A binder for the anti-sigma factor antagonist from Streptomyces faced a problem of mixed chemistry. The site, built mostly from helices, put leucine, isoleucine and valine side chains beside hydroxyls, amides and charged groups. Covering the greasy parts frees water and is usually favorable, but any polar group covered along the way needs a substitute for the water it loses.

The target's sequence: MDRGTVGSASRGRLHVEIRHHGASAVVTVSGELDHHTADLLRESLEGCVDDGYARLVVDCSPLEFMDSTGLNVLLGARLKAEAAGGGVHLAGMQPVVARVFEITGAEAVFTVHDSVDAALAG

The starting design, a 64-residue minibinder with two helices: PRYLNMSREEALRFLEDFAEDQERVIRDFEREYGPEVESGPDGRALSNVRRLLAETKAIAAALQ

Co-folded model of the target and the binder:
Amino acid sequence: MDRGTVGSASRGRLHVEIRHHGASAVVTVSGELDHHTADLLRESLEGCVDDGYARLVVDCSPLEFMDSTGLNVLLGARLKAEAAGGGVHLAGMQPVVARVFEITGAEAVFTVHDSVDAALAG
Amino acid sequence: PRYLNMSREEALRFLEDFAEDQERVIRDFEREYGPEVESGPDGRALSNVRRLLAETKAIAAALQ
């Protein structure tokens, strides 16, 4: 079932929007993801998995900053989604966020795409 | 722009913070799902995260 449902929430400089596409949840992350804002994203991603959307596509295109807390939220979501039979796909990273993945080696444990359309297998 | 031209010191601090929090992520997952979670595309979800932790520590050591 394909739904264009939109949920959204904000905390500080972070905004999270959720829509559904088949069995996938597309979660768009805007602004700054850090220790003050990370719980919003964690709760949003975990909620998607709990609602039956174990395939998560995280649209990072409007994400302007991410610290180590934010990266660990994504890692925890990956573990939870895979335990439910799905996984986490990342899309659209800006250079400053991509640098974080590069210095940590985290690209090795995520499926990374140039765009949301690519992540949805199109 | 933050992190785009990250200094050696900033990179090291980031890696140390990441590794510390990552150990908690692994422990929380094991507590909730047990060490025998074999689900996921290849049954290696937790082992892949453990490998990332080791790589993070190795990169940090190379920067010191």

Every structure and outcome here is a model's prediction, not an experimental result. A script chose the substitutions, and each variant was made from the best design so far and compared with it.

The first variant combined Phe14Tyr and Phe29Val in the binder's first helix. Phe14 had rested against the target's Asp67, Ser68, Val100, Ile103 and Thr104, and Phe29 against its Leu79 and Ala83. In our computational screen, the pair was predicted to weaken binding. The variant could not be placed reliably on the target. A crowded hydroxyl at position 14 or lost bulk at 29 might have been responsible, but their effects could not be separated.

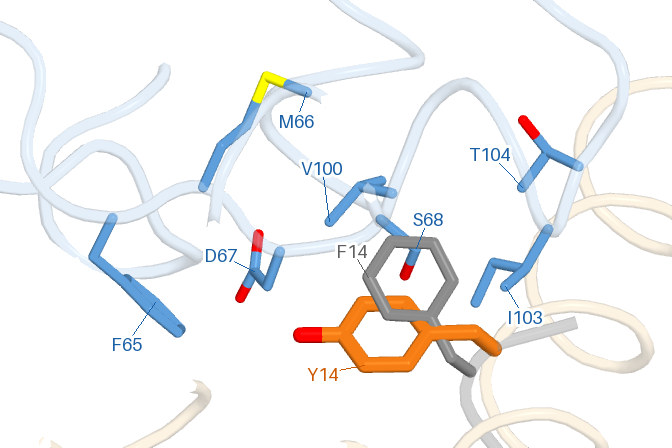
Phe14Tyr, with the old side chain in gray, the new one in orange, and target residues including Asp67, Ser68, Val100 and Ile103 in blue. The close-ups each come from a single predicted structure, whose polar contacts are dashed; some don't hold up in repeat predictions, and the text doesn't count them.

Phe14Thr put a small, branched side chain in place of that same ring between the target's Ser68 and Val100. For this binder, the modelled association was disfavored relative to the starting design. Its contacts were uncertain, but threonine was probably too short to span the surface that phenylalanine had covered.

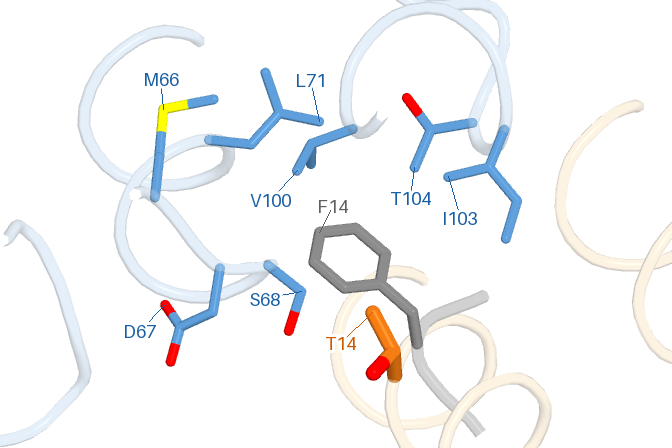
Phe14Thr among the target's Asp67, Ser68, Val100, Ile103 and Thr104.

Met6Val came together with Tyr33Leu. Met6, in the binder's opening loop, had touched the target's Ile103, while Tyr33, at the end of the first helix, had lain against its Ala83. The predicted outcome was a loss of binding. No dependable structure emerged. Both replacements had less reach, so either might have loosened an edge of the interface.

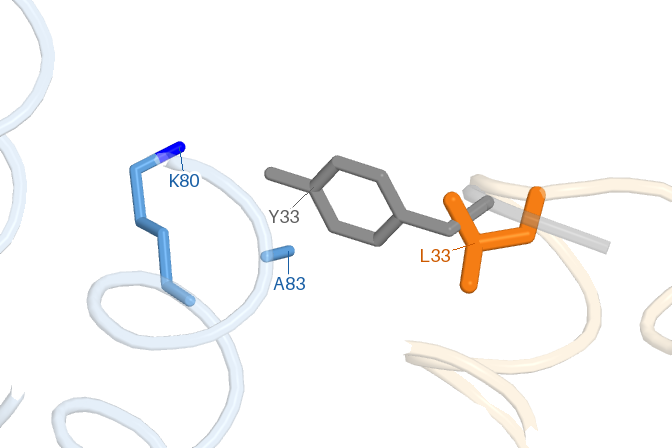
Tyr33Leu beside the target's Lys80 and Ala83.

Phe18Thr and Leu46Ile changed one residue in each binder helix. Phe18 had nestled among the target's Leu71, Asn72, Leu75 and Thr104, its backbone hydrogen-bonded to Asn72, and Leu46 had met the target's Leu79. The screen predicted weaker binding, without settling on a bound arrangement. Removing the ring was the more drastic chemical change, although this variant alone could not assign the blame.

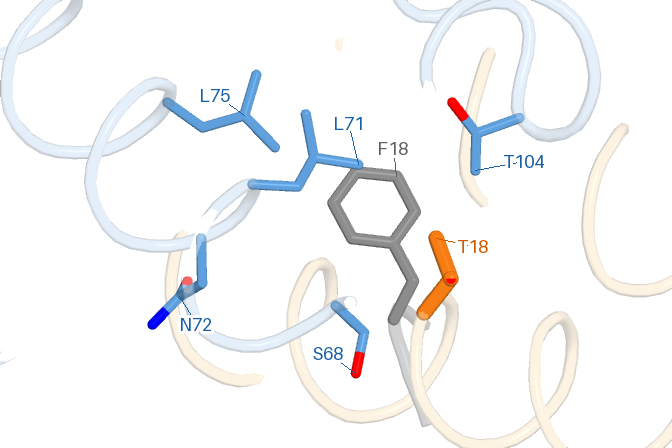
Phe18Thr with the target's Leu71, Asn72, Leu75 and Thr104.

Phe18Leu, on its own, exchanged the ring lying against the target's Leu71 and Leu75 for a smaller hydrocarbon. The computed association was less favorable than for the starting design. Leucine's contacts remained unresolved, but the result suggested that greasiness was not enough here, and that the ring's size or flat shape mattered.

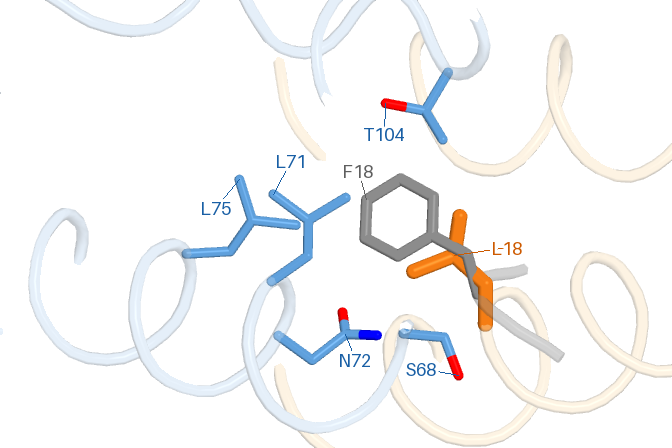
Phe18Leu with the target's Leu71, Asn72, Leu75 and Thr104.

Asp21Glu lengthened an acidic side chain on the first helix, where aspartate had leaned on the target's Asn72. The outcome was a predicted gain in binding, and this became the best design so far. Glu21 hydrogen-bonded to the target's Ser68 and Thr69 side chains and to the Thr69 backbone, while lying against Thr69 and Asn72. Elsewhere, the binder's Leu4 lost touch with the target's Pro95. Since the charge was unchanged, the likely benefit was reach: an extra methylene brought the carboxylate within range of hydrogen-bond donors.

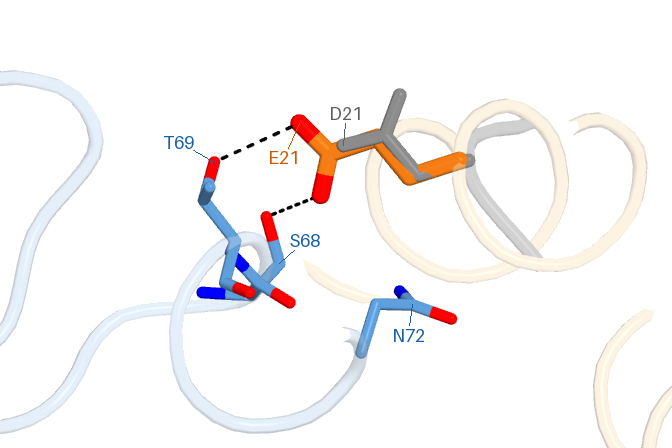
Asp21Glu beside the target's Ser68, Thr69 and Asn72.

With Glu21 carried forward, the next variant paired Ala11Leu with Phe18Leu. On the first helix, Ala11 had only grazed the target's Ile103, whereas Phe18 had covered the patch around its Leu71 and Leu75. In the screen, the combination was predicted to weaken binding. Its geometry was uncertain, but the result agreed with that of Phe18Leu alone.

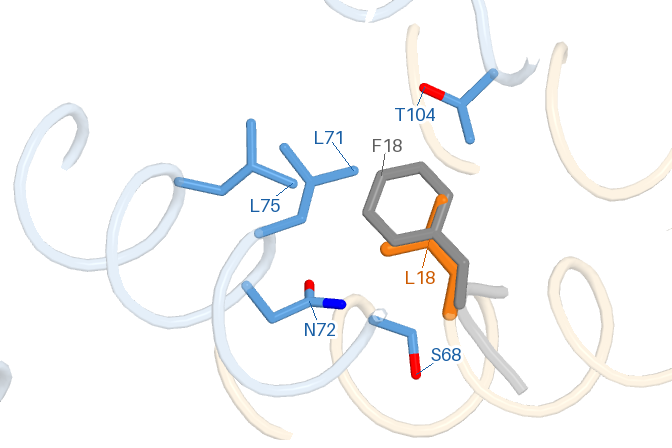
Phe18Leu near the target's Ser68, Leu71, Asn72 and Leu75.

Leu15Lys introduced a charge where a first-helix leucine had contacted the target's Thr104. The modelled association was strongly disfavored relative to the best design so far. No trustworthy placement was found. Lysine's charged tip is costly to pull out of water, which plausibly made it a poor match for the largely nonpolar surface there.

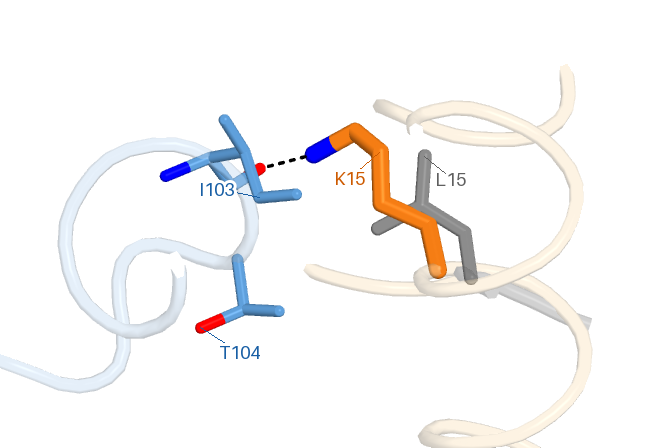
Leu15Lys next to the target's Ile103 and Thr104.

Phe29Gln replaced the ring that had covered the target's Leu79 and Ala83 with a polar amide. The predicted outcome was a large loss of binding. The new contacts could not be established, but neither of those target side chains could offer an amide a hydrogen bond, so glutamine probably gave up hydrophobic contact for little return.

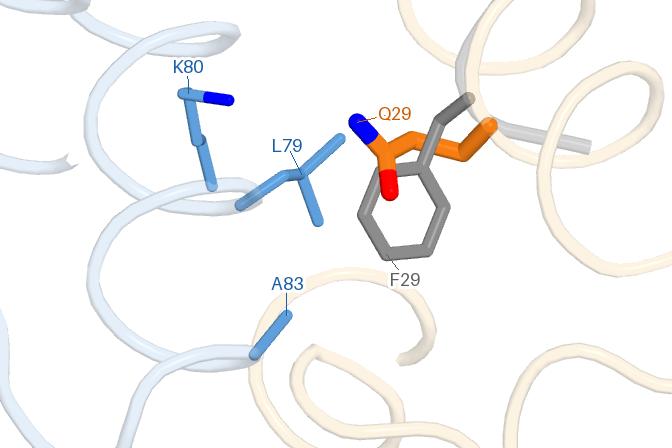
Phe29Gln, overlaid on the earlier design's pose, with the target's Leu79, Lys80 and Ala83.

Phe18Thr then appeared alone, removing the ring from among the target's Leu71, Asn72, Leu75 and Thr104. It was predicted to weaken binding greatly, and yielded no reliable complex. Like leucine, threonine probably left space unfilled. Its branching close to the backbone also tends to suit helices poorly.

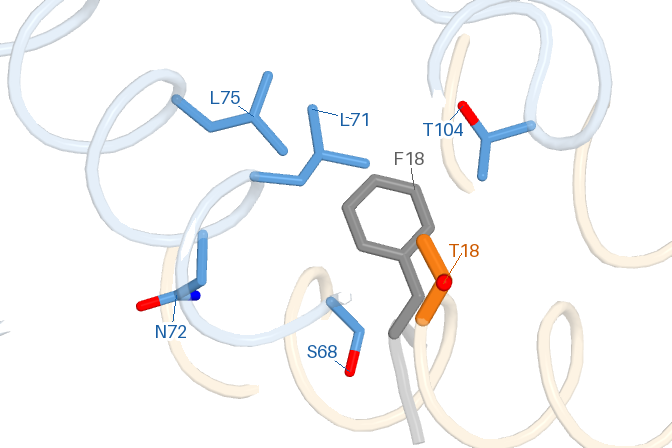
Phe18Thr amid the target's Ser68, Leu71, Asn72, Leu75 and Thr104.

Asp17Leu was coupled with Ala45Thr. Asp17, on the first helix, had just brushed the target's Ser68. Ala45, in the loop before the second helix, had touched the target's Glu82 and hydrogen-bonded through its backbone to Arg78. The computed association was far less favorable than for the best design so far. Without a credible structure, removal of a charge at 17 and crowding at 45 both remained possible causes.

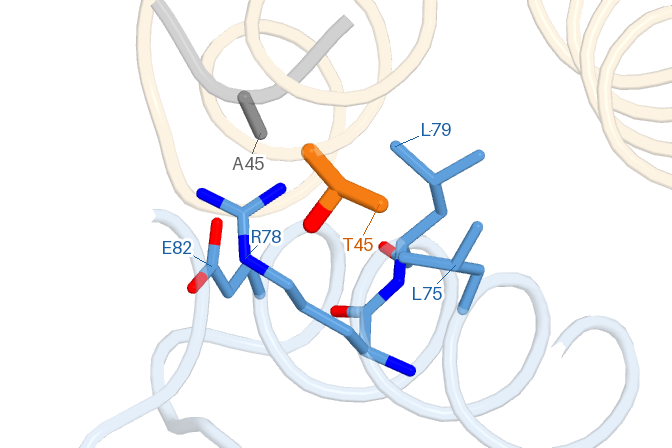
Ala45Thr, overlaid on the earlier design's pose, with the target's Arg78, Leu79 and Glu82.

Another variant carried Gln22Tyr and Gly40Pro. Gln22, on the first helix, had rested on the target's Leu75, with a backbone hydrogen bond to Asn72, while Gly40 in the connecting loop had scarcely reached the target's Glu82. The outcome was a steep loss of predicted binding. How the variant sat was unclear. Tyrosine might have been too bulky, or proline might have denied the loop a shape that glycine allowed.

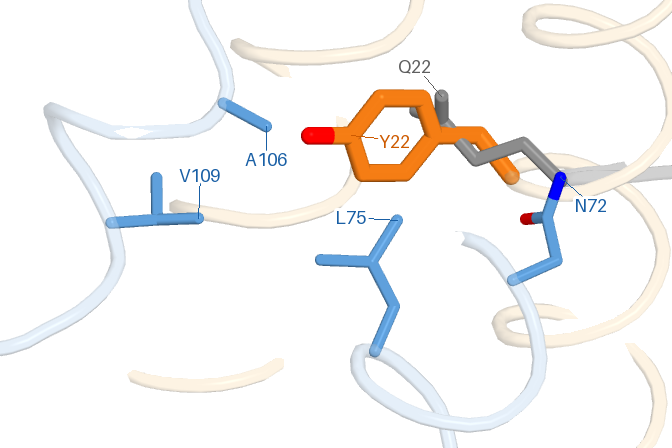
Gln22Tyr, overlaid on the earlier design's pose, with the target's Asn72, Leu75, Ala106 and Val109.

Ala45Glu put an acid at the loop position beside the target's Arg78 and Glu82. The screen predicted weaker binding and left the contacts undetermined. Glutamate could in principle have paired with the arginine, but repulsion from Glu82 or simple lack of room may have prevailed. Limited room would also fit the earlier variant containing Ala45Thr.

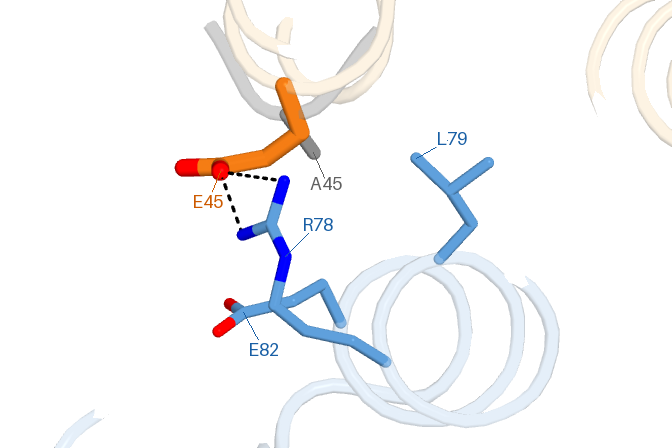
Ala45Glu beside the target's Arg78, Leu79 and Glu82.

Ala11Leu, now by itself, enlarged the first-helix residue that had skimmed the target's Ile103. Its modelled association was disfavored relative to the best design so far. There was no firm structure to explain why. Adding hydrocarbon near an isoleucine might have seemed attractive, but perhaps the space could not accommodate it.

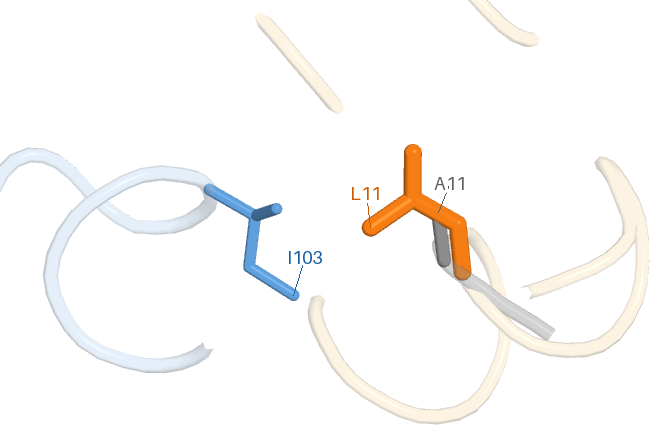
Ala11Leu next to the target's Ile103.

Asn5Trp placed a large aromatic group in the binder's opening loop, where asparagine had made no lasting contact with the target. The predicted outcome was a large loss of binding. The contacts did not explain this, and the variant's position was uncertain. One possibility was a change in loop shape that disturbed the binder's neighboring Leu4 and Met6.

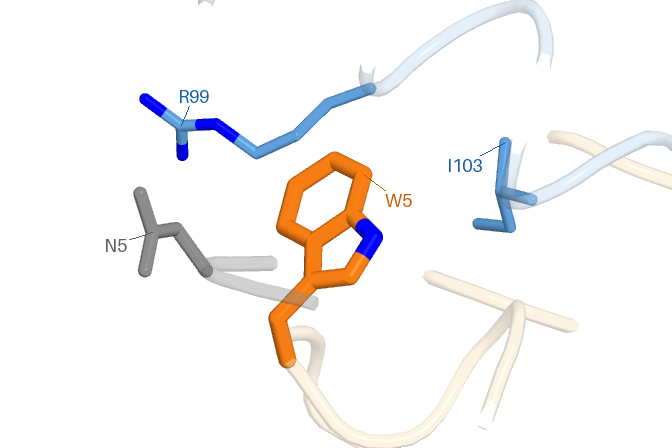
Asn5Trp near the target's Arg99 and Ile103.

Asn48Phe and Ile59Arg both altered the second helix. Asn48 had made only glancing contact with the target's Arg78 and Val109, as had Ile59 with its Ile103. In the screen, the pair was predicted to strengthen binding greatly, and both joined Glu21 in the best design so far.

Phe48 lay against the target's Arg78, Leu79 and Val109. Arg59 hydrogen-bonded to the backbone of the target's Glu102 and Ile103 and rested on Ile103 and Thr104. The binder's Asp42 gained a salt bridge to Arg78, while its Ala45 let go of Arg78 and Glu82, and its Leu15 took over from Phe14 in touching Ile103. The new ring probably buried more nonpolar surface, and arginine suited the backbone carbonyls near the end of a target helix. Neither substitution was tested alone, so the credit belonged to the pair.

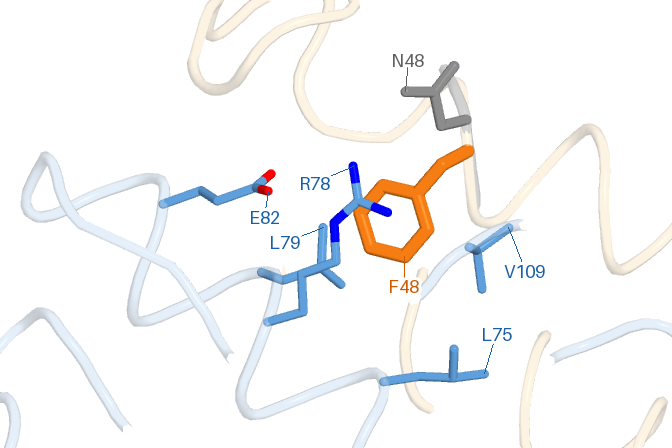
Asn48Phe among the target's Leu75, Arg78, Leu79, Glu82 and Val109.

Thr56Ala trimmed a second-helix residue that had lightly touched the target's Thr104. The computed association was strongly disfavored relative to the best design so far, with no convincing bound arrangement. So faint a contact hardly explained so large an effect. Threonine may instead have supported the binder's own packing.

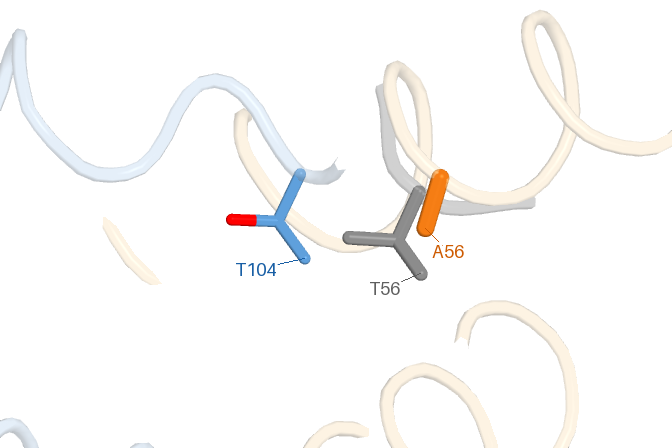
Thr56Ala beside the target's Thr104.

Val25Thr swapped a methyl for a hydroxyl on the first helix, where valine had pressed against the target's Asn72. The outcome was a predicted gain in binding, and the substitution was kept. Thr25 hydrogen-bonded to Asn72, which changed its other binder partners too, gaining the Glu21 backbone and losing the Glu21 side chain and the backbones of Phe18 and Gln22. Threonine likely helped by offering the amide a polar partner while preserving valine's shape.

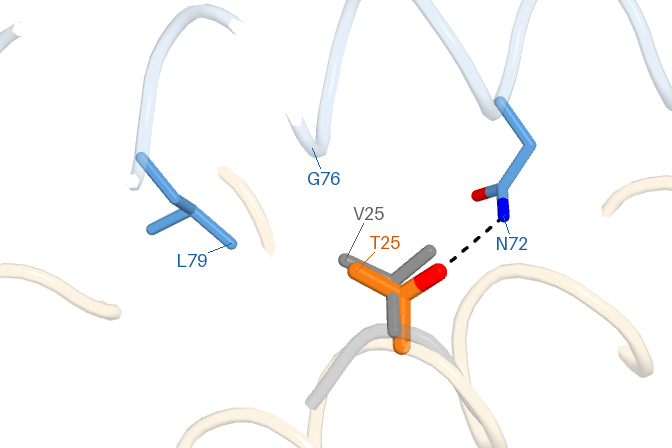
Val25Thr with the target's Asn72, Gly76 and Leu79.

Leu52Trp enlarged a second-helix residue that had sat against the target's Leu75, Ala106 and Val109. It was predicted to leave binding about the same, and leucine stayed. Tryptophan kept those contacts, reached the target's Leu71 and Phe110, and hydrogen-bonded to the Thr104 backbone. The binder's Thr25, Phe48 and Val49 gained contact with Leu75, but its Phe18 lost both Leu75 and Thr104. The bigger ring seemed to win ground at a neighbor's expense.

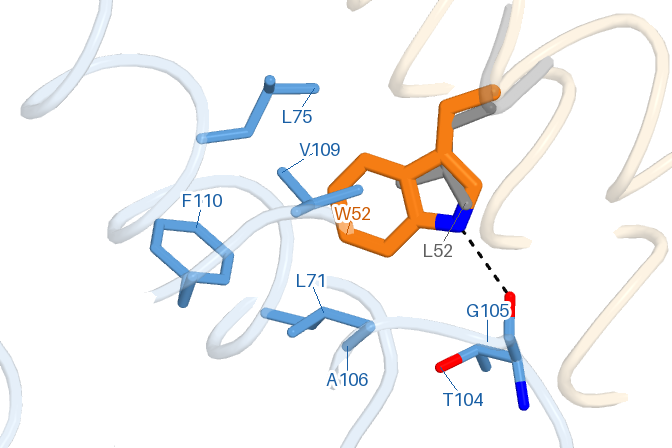
Leu52Trp among the target's Leu71, Leu75, Thr104, Ala106, Val109 and Phe110.

The best design overall carried Asp21Glu, Val25Thr, Asn48Phe and Ile59Arg. It was predicted to bind far better than the starting design, and its interface was modelled with confidence.

Its sequence: PRYLNMSREEALRFLEDFAEEQERTIRDFEREYGPEVESGPDGRALSFVRRLLAETKARAAALQ

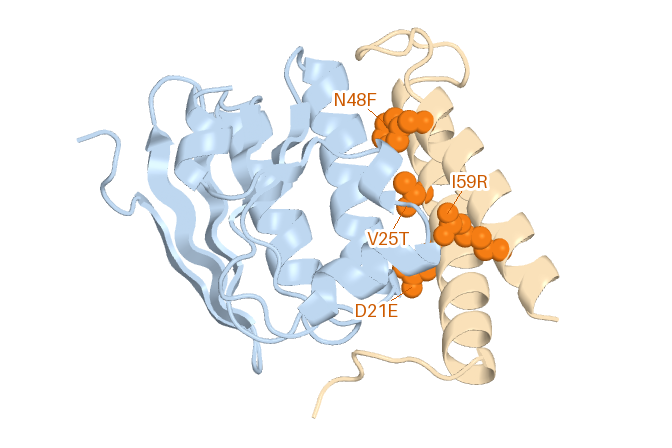
The whole final complex, with the target in pale blue, the binder in pale orange, and the side chains that differ from the start as orange spheres.

For this target, the predictions favored a broad hydrophobic face. On the binder's first helix, that meant Phe14 by the target's Val100, Leu15 by Ile103 and Thr104, Phe18 over Leu71 and Leu75, and Phe29 on Leu79. On the second helix, the best design set Phe48 against the target's Arg78, Leu79 and Val109, while position 52 accepted leucine or tryptophan about equally.

Around that face, the predictions favored polar groups able to reach a specific partner: glutamate at binder position 21 for the target's Thr69, threonine at 25 for its Asn72 and, in company with Phe48, arginine at 59 for the backbone of its Glu102 and Ile103. Salt bridges from the binder's Arg2 and Asp42 to the target's Glu32 and Arg78, respectively, rounded out the modelled interface.

The predictions argued against shrinking the rings at binder positions 14 and 18, putting lysine at 15 or glutamine at 29, and enlarging Ala11 to leucine or Ala45 to glutamate. They also favored keeping Asn5 and Thr56, where substitutions carried a large predicted cost even though those residues had little or no contact with the target.